# Nanobody substitutions against a Paenibacillus GIY-YIG protein

The target was a GIY-YIG domain-containing protein from Paenibacillus.

Target sequence: MEKSKRKELAYNYAHSHRPMGVYRIVNTRNDKAFVGSSLNLDGVWNKHKFMLDIGNHDNKALQADWKEYGEKAFVFEILEQIKPEEDFVAEVSELAKYRKLLPDMENKWLEQLSPYGDRGYLKKK

Starting nanobody (numbered sequentially, not by an antibody scheme): QLQLVESGGGLVQAGGSMRLSCAASRNILYFEVGWHRQAPGKQRELVAKILGDYPTYADSVKGRFTISRDNTKNTVYLQMNSLKVEDTAVYYCAATIKKDFRTYWGQGTQVTVSS

Folding the sequences together gives this model.
């Protein structure tokens, strides 16, 4: 690969790369947690906050506590990030690999953290 | 059963640096692992903790201490920079997992900061 091509690929990787992984939203007033995963950790918290602010979040228990305790009670924590393979590109075909990996990572965190009932906002399958 | 072994303590001059290690007997990726310290005549206090990649620090050490982990070695580190005499204490590693409300403690390592 020519030097100019390698620099272009490195630049595109740095500017197109999105951190992916497993995260937790914690209510610091009652220690309840919501655990999820995302292909875009940079944006997922803002999406949650937007839906919670307009009252239209899919998780009704989290929505209720957001209304009761307010945004300042909640903390967003990145639990584990995927280290993407060399030359990763955020295209649909390349993202399919990570879409399969993320649920497995999330399930391991769910098993250990048990964010159900008194401990959180999720329901066991 | 989880066993935790601290190492890296000792004597250091004020302004110096030191790194503590907490080696675990098994994988601690999903545990909240932290460092606590207890100075003579004082209560044990949290210094830093880490859950996954998310660190939390006491106000007194922010900017000077860094907690990190190496999951391939089942080890959590505390890098302590710009040490002060008031950092003198026994430092304890602790690990907890919320699903069963268990806390595991190490035996502690002495850190002494001389002026």
């Amino acid at each position: 690969m020519e030097k100019s091509k390698r620099k272009e690929l490195a630049y595109n990787y740095a500017h197109s790369h999105r951190p992916m992984g497993v995260y937790r939203i914690v209510n610091t007033r009652n220690d309840k947690a919501f655990v999820g995963s995302s292909l875009n950790l940079d944006g997922v918290w803002n999406k949650h906050k937007f839906m919670l602010d307009i009252g239209n979040h899919d998780n009704k228990a989290l929505q209720a506590d957001w209304k009761e305790y307010g945004e300042k009670a909640f903390v967003f924590e990145i639990l584990e990030q995927i280290k993407p393979e060399e030359d990763f590109v955020a295209e649909v075909s390349e993202l399919a690999k990570y879409r399969k990996l993320l649920p497995d990572m999330e399930n391991k965190w769910l098993e250990q953290l048990s964010p159900y009932g008194d401990r959180g906002y999720l329901k066991k399958k | 059963q989880l066993q935790l072994v601290e190492s890296g303590g000792g004597l250091v001059q004020a302004g110096g640096s030191m790194r503590l290690s907490c080696a675990a007997s098994r994988n601690i990726l999903y545990f909240e692992v932290g460092w606590h310290r207890q100075a003579p005549g004082k209560q044990r206090e949290l210094v830093a903790k880490i859950l996954g990649d998310y660190p939390t620090y006491a106000d007194s050490v922010k900017g000077r201490f860094t907690i990190s982990r190496d999951n391939t070695k089942n080890t959590v580190y505390l890098q302590m920079n710009s040490l002060k005499v008031e950092d003198t204490a026994v430092y304890y590693c602790a690990a907890t997992i919320k699903k069963d409300f268990r806390t595991y403690w190490g035996q502690g390592t002495q850190v002494t900061v001389s002026s």

Every structure described here, and every gain, loss or neutral effect, was computed rather than measured.

## Round 1: L29→N/L51→M/K99→H

The starting nanobody served as the first baseline, and each CDR received a substitution. L29 in CDR1 had rested on target W109, L51 in CDR2 on target L79 and W109, and K99 in CDR3 on target Q112.

The combination was predicted to diminish binding sharply, and it gave no reliable binding pose. Disturbing both leucines around the target tryptophan may have weakened a hydrophobic patch, but the individual effects could not be separated.

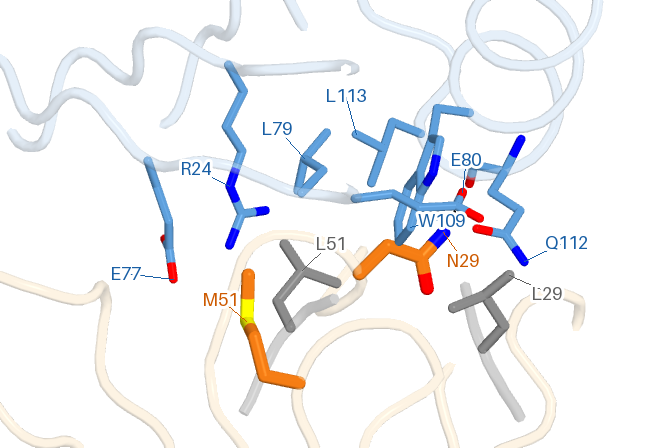
Substitutions L51→M and L29→N, with old side chains in gray, new ones in orange, and target residues including L79 and W109 in blue. These views use one predicted model apiece and draw its polar contacts as dashes; only those that persist from model to model count as bonds in the text.

## Round 2: L29→R/G52→A/K99→R

Arginines replaced L29 and K99, the neighbors of target W109 and Q112 respectively. In CDR2, G52, which only grazed target L79 and W109, became alanine.

Predicted binding was essentially unchanged, so the baseline stayed. The nanobody shifted, with R29 forming a salt bridge to target E80, A52 meeting L79, and R99 just brushing E111. Binder Y30 and Y54 gained hydrogen bonds to target E80 and the I78 backbone, respectively. However, Y30 left Q112, while L51 lost its packing and D53 its backbone hydrogen bond with target L79. The gains and losses plausibly canceled.

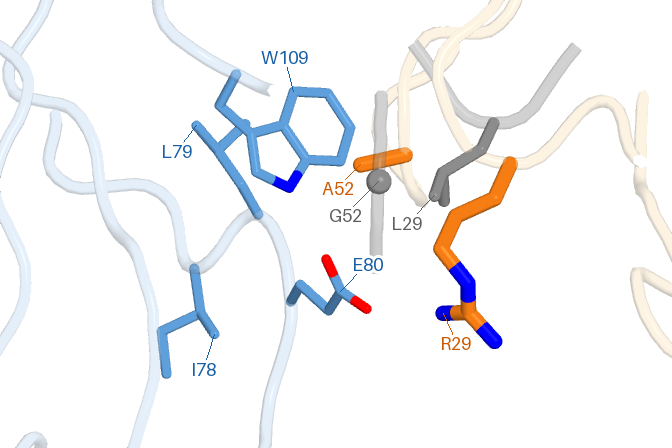
L29→R and G52→A beside target I78, L79, E80 and W109.

## Round 3: G52→W

Binder G52, lying at the fringe of target L79 and W109, was exchanged for tryptophan.

The calculation strongly disfavored this, and the nanobody could not be placed with confidence. There was probably too little room for an indole ring, or the loop needed a backbone shape that glycine adopts more easily.

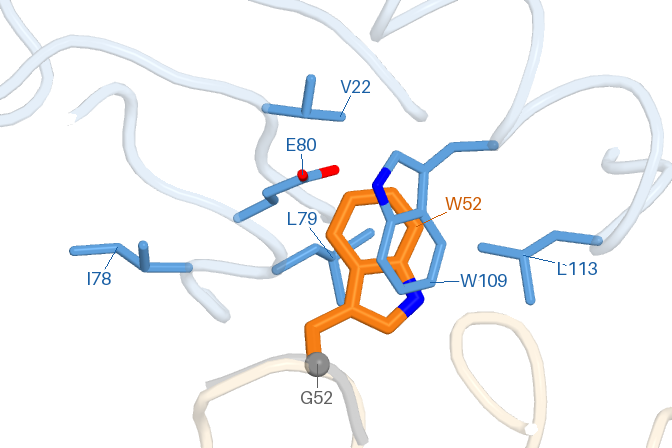
G52→W overlaid on the baseline pose, near target L79, E80 and W109.

## Round 4: Y30→N/D53→N/K99→Y

Y30 in CDR1 had lain against the target helix at K108, W109 and Q112. D53 in CDR2 had shared a backbone hydrogen bond with target L79, and K99 had touched Q112.

Together, these substitutions were predicted to diminish binding. No dependable pose emerged. Losing the aromatic ring at position 30 was a reasonable suspect, although either accompanying change could have contributed.

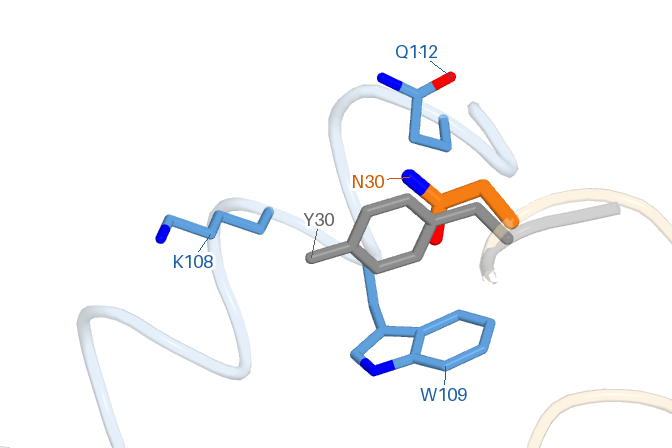
Y30→N superimposed on the baseline pose, with target K108, W109 and Q112.

## Round 5: G52→M

Methionine, a flexible and unbranched residue, took the place of binder G52 next to target L79 and W109.

This was predicted to diminish binding greatly, and the binding mode was left uncertain. Like tryptophan, methionine may simply have been too large here. The much smaller alanine had been tolerated in round 2, albeit with other substitutions and a shifted pose.

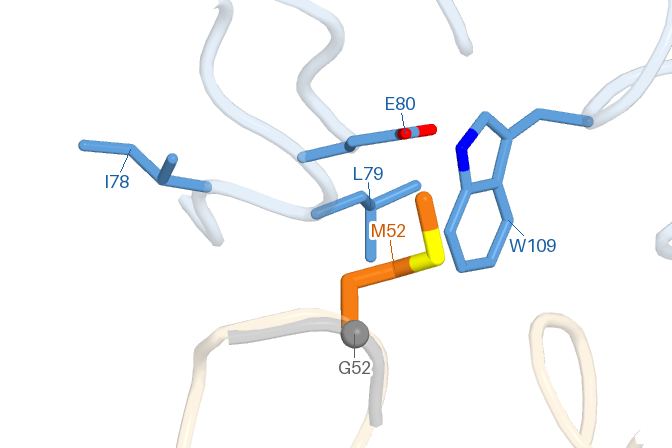
G52→M placed on the baseline pose, alongside target I78, L79, E80 and W109.

## Round 6: Y30→G

This substitution removed the binder side chain that had covered target K108, W109 and Q112.

It was heavily disfavored by the calculation, with no trustworthy pose to inspect. As a lone substitution, it pointed directly to the importance of Y30. The likely cost was lost packing against the helix, perhaps compounded by a more flexible CDR1.

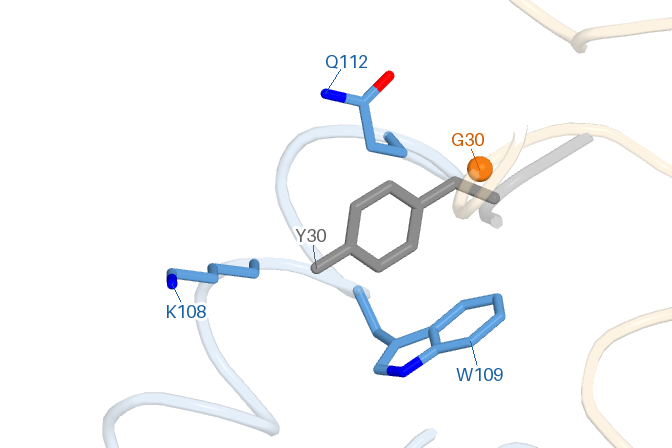
Y30→G overlaid on the baseline pose, facing target K108, W109 and Q112.

## Round 7: K98→P

K98 in CDR3, which had made only glancing contact with target R119, became proline.

The calculation favored the substitution, and this variant became the baseline. P98 nestled against target L113, and its backbone formed a hydrogen bond to R119. Binder K99 gained a hydrogen bond to the target E111 backbone, while binder I97 lost contact with Q112. Proline may have steadied the loop while supplying a nonpolar surface and removing a positive charge near the target arginine.

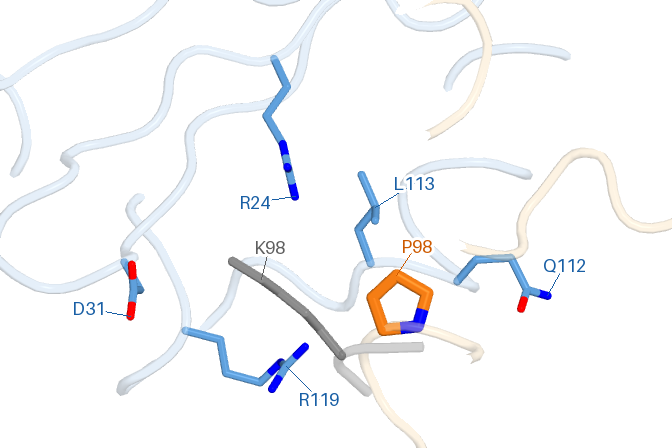
K98→P among target residues including Q112, L113 and R119.

## Round 8: L29→R/G52→A/K99→R

The substitutions from round 2 were applied to the baseline carrying P98. Here L29 touched target W109, G52 skimmed L79 and W109, and K99 lay against Q112 while hydrogen bonding to the E111 backbone.

This time the set was predicted to diminish binding severely, and no convincing pose was found. One possible reading was that the proline-containing loop could not accommodate the shift seen earlier. A neutral result in one background did not transfer to another.

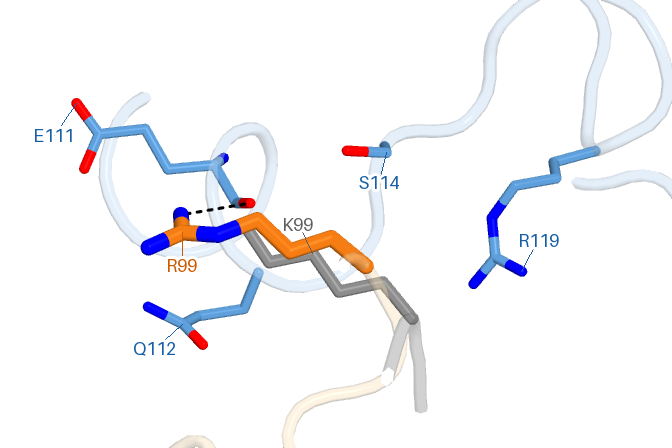
K99→R with target E111, Q112, S114 and R119.

## Round 9: D53→L

Leucine replaced binder D53. Besides its backbone hydrogen bond with target L79, the aspartate had leaned on that residue and hydrogen bonded to the Q81 backbone.

The substitution was predicted to boost binding substantially and joined P98 in the baseline. L53 paired its backbone with target I78 and L79 and packed against I78, E80 and Q81. Binder K99 traded its bond to E111 for a backbone hydrogen bond to R119. Leucine probably covered the target strand better, while removing a negative charge close to E80.

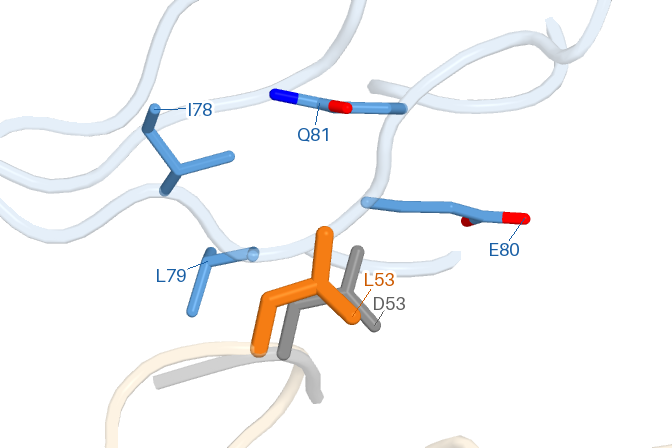
D53→L along target I78, L79, E80 and Q81.

## Round 10: L51→W

Binder L51, which had bridged L79 on the target strand and W109 on the helix, was enlarged to tryptophan.

The variant was strongly disfavored by the calculation and had no well-defined pose. Both residues are hydrophobic, so size and shape were the likelier problem: the rigid indole may have wedged the surfaces apart.

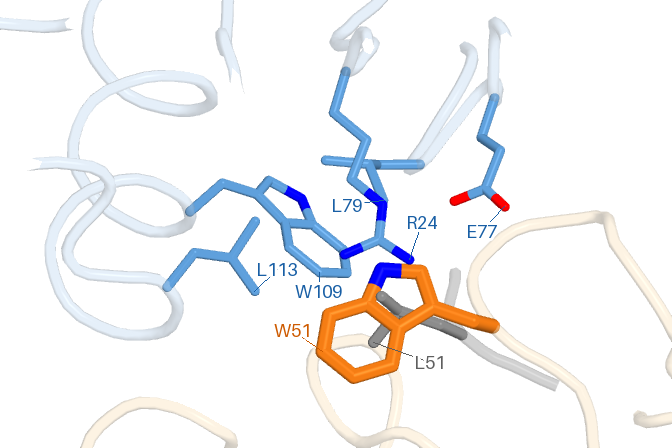
L51→W near target L79, W109 and L113.

## Round 11: Y54→R

Y54 in CDR2 had rested across target V75 and E77 before being changed to arginine.

A large drop in binding was predicted. R54 still touched E77 and hydrogen bonded to the target F76 backbone, but formed no salt bridge. Binder L53 lost its backbone bond with L79 and its contact with E80, and K99 lost its bond to R119. The tyrosine ring may have helped seat CDR2 in a way that a complementary charge could not.

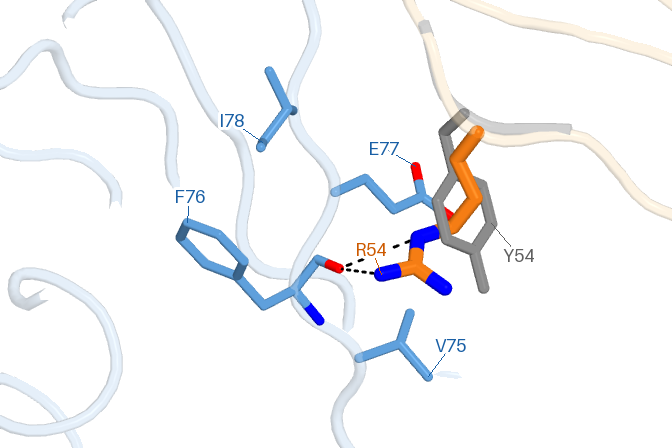
Y54→R beside target V75, F76, E77 and I78.

## Round 12: Y30→F

Only the hydroxyl was removed from binder Y30, which sat against target K108, W109 and Q112.

The calculation disfavored the change, though less than it had glycine. F30 touched the same residues, so the contacts did not explain the difference. The hydroxyl might have suited the polar surroundings at the edge of this patch.

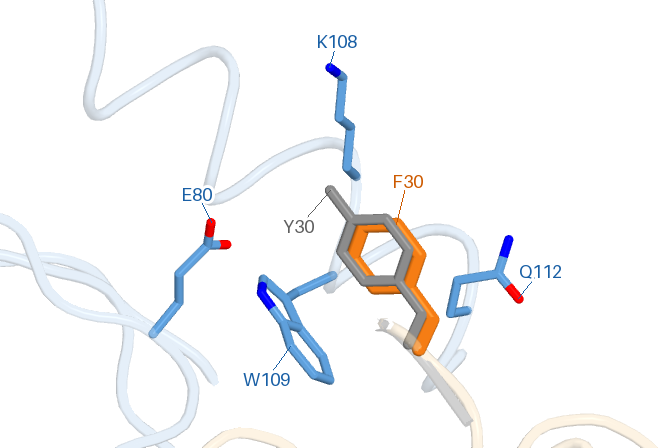
Y30→F with target E80, K108, W109 and Q112.

## Round 13: L29→K/L53→I/F101→G

L29 had contacted target W109, and L53 had run along the target strand from I78 to Q81. F101 in CDR3 had scarcely reached target R119.

The trio was predicted to boost binding, and all three substitutions entered the baseline. K29 formed a salt bridge with target E80. I53 packed against I78, L79 and Q81, keeping the backbone bond with L79 but not I78, and G101 made no lasting contact. Binder K99 picked up target S114, while Y54 lost V75. The salt bridge was a plausible contributor, but no variant isolated it.

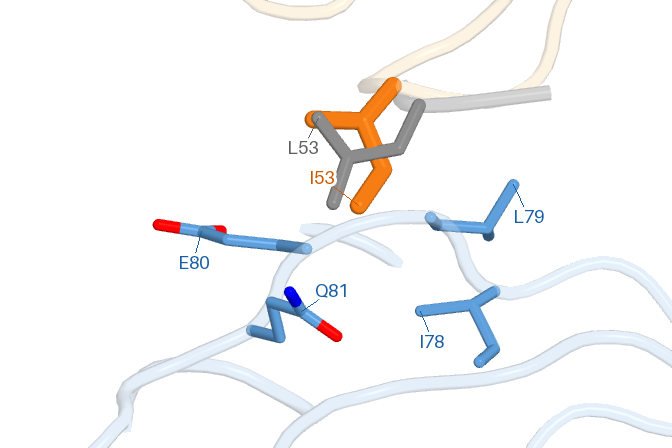
L53→I against target I78, L79, E80 and Q81.

## Round 14: Y30→D/L51→M/G52→A

These binder positions all bordered target W109. Y30 also touched K108 and Q112, L51 pressed on L79, and G52 was only marginally in contact.

The calculation disfavored the set by a wide margin, yielding no reliable pose. Replacing an aromatic ring with a short, charged side chain probably hurt, consistent with the other substitutions at position 30, although the CDR2 changes could have shared the blame.

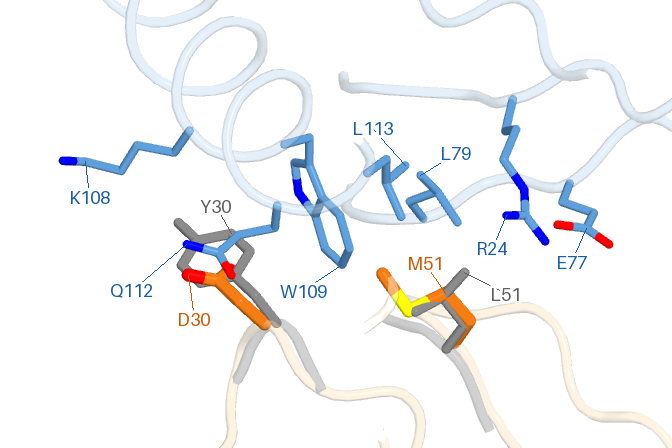
L51→M and Y30→D laid over the baseline pose, near target L79, K108, W109 and Q112.

## Round 15: I53→M

Binder I53, packed against target I78, L79 and Q81 and backbone-bonded to L79, became methionine.

The calculation showed no clear preference, and isoleucine was retained. M53 preserved the backbone bond and the contacts with L79 and Q81, exchanging I78 for E80, while binder Y54 regained target V75. The site appeared to accept nonpolar side chains of similar size but different shape.

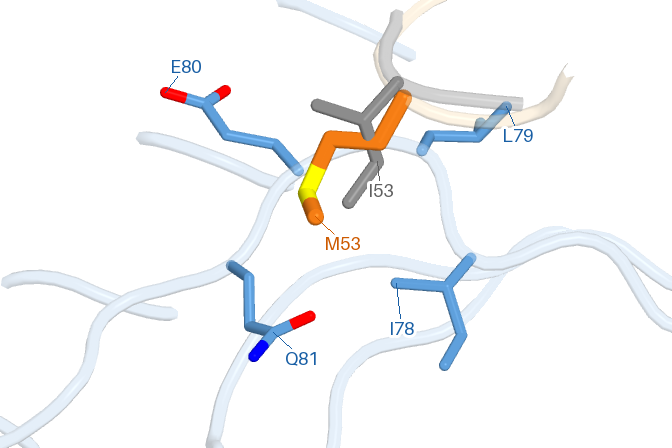
I53→M next to target I78, L79, E80 and Q81.

## Round 16: I53→W

Tryptophan replaced the same binder isoleucine, on the surface formed by target I78, L79 and Q81.

This was predicted to diminish binding. W53 kept the backbone bond and still touched L79 and Q81, but it lost I78 without picking up E80 as methionine had. Its broad ring probably followed the strand less closely.

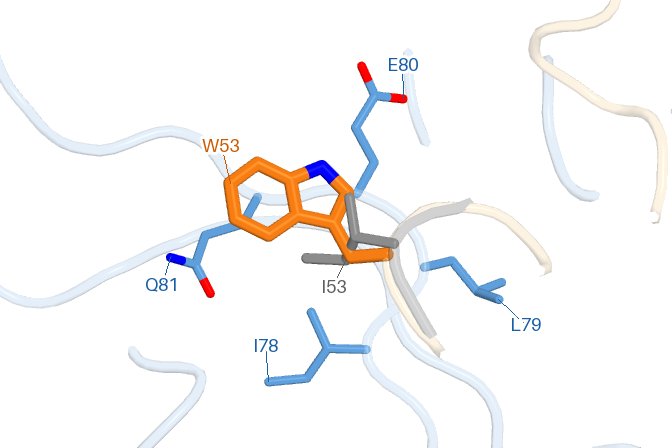
I53→W alongside target I78, L79, E80 and Q81.

## The top-ranked design and what this target wants

The best design overall was the round 13 variant, carrying L29→K/D53→I/K98→P/F101→G. The calculation strongly favored it over the start, and its interface was modelled with confidence.

Final sequence: QLQLVESGGGLVQAGGSMRLSCAASRNIKYFEVGWHRQAPGKQRELVAKILGIYPTYADSVKGRFTISRDNTKNTVYLQMNSLKVEDTAVYYCAATIPKDGRTYWGQGTQVTVSS

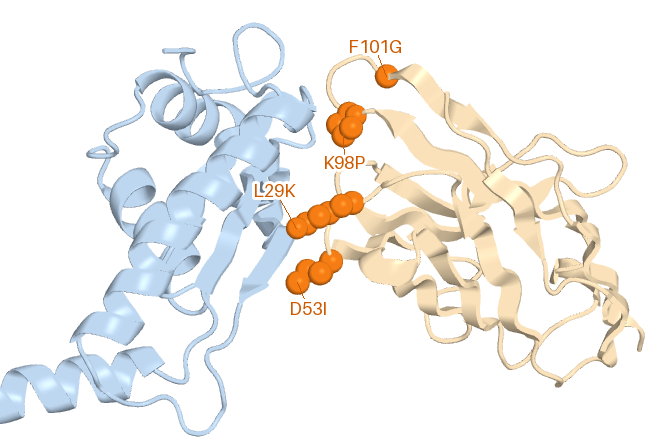
The whole final complex, with the target in pale blue, the binder in pale orange, and side chains that differ from the start as orange spheres.

The predictions favored a binder spanning the target strand at E77 to Q81 and the helix at K108 to L113. Against the helix, they preferred tyrosine at binder position 30, even over phenylalanine. Leucine at 51 linked target L79 and W109, with a small residue, glycine, beside it at 52. Along the strand, they favored a medium-sized nonpolar side chain at 53, with its backbone bonded to target L79, and tyrosine at 54 against E77.

In CDR3, proline was preferred at 98, next to target L113 and R119, with K99 resting on Q112 and S114. Lysine at 29 complemented target E80, although it and G101 were supported only as part of a combination.

The calculations argued against bulky residues at 52, tryptophan at 51 or 53, aspartate at 53, arginine at 54, and any of the tested replacements for Y30. They also suggested rechecking an apparently harmless combination whenever a neighboring residue changes.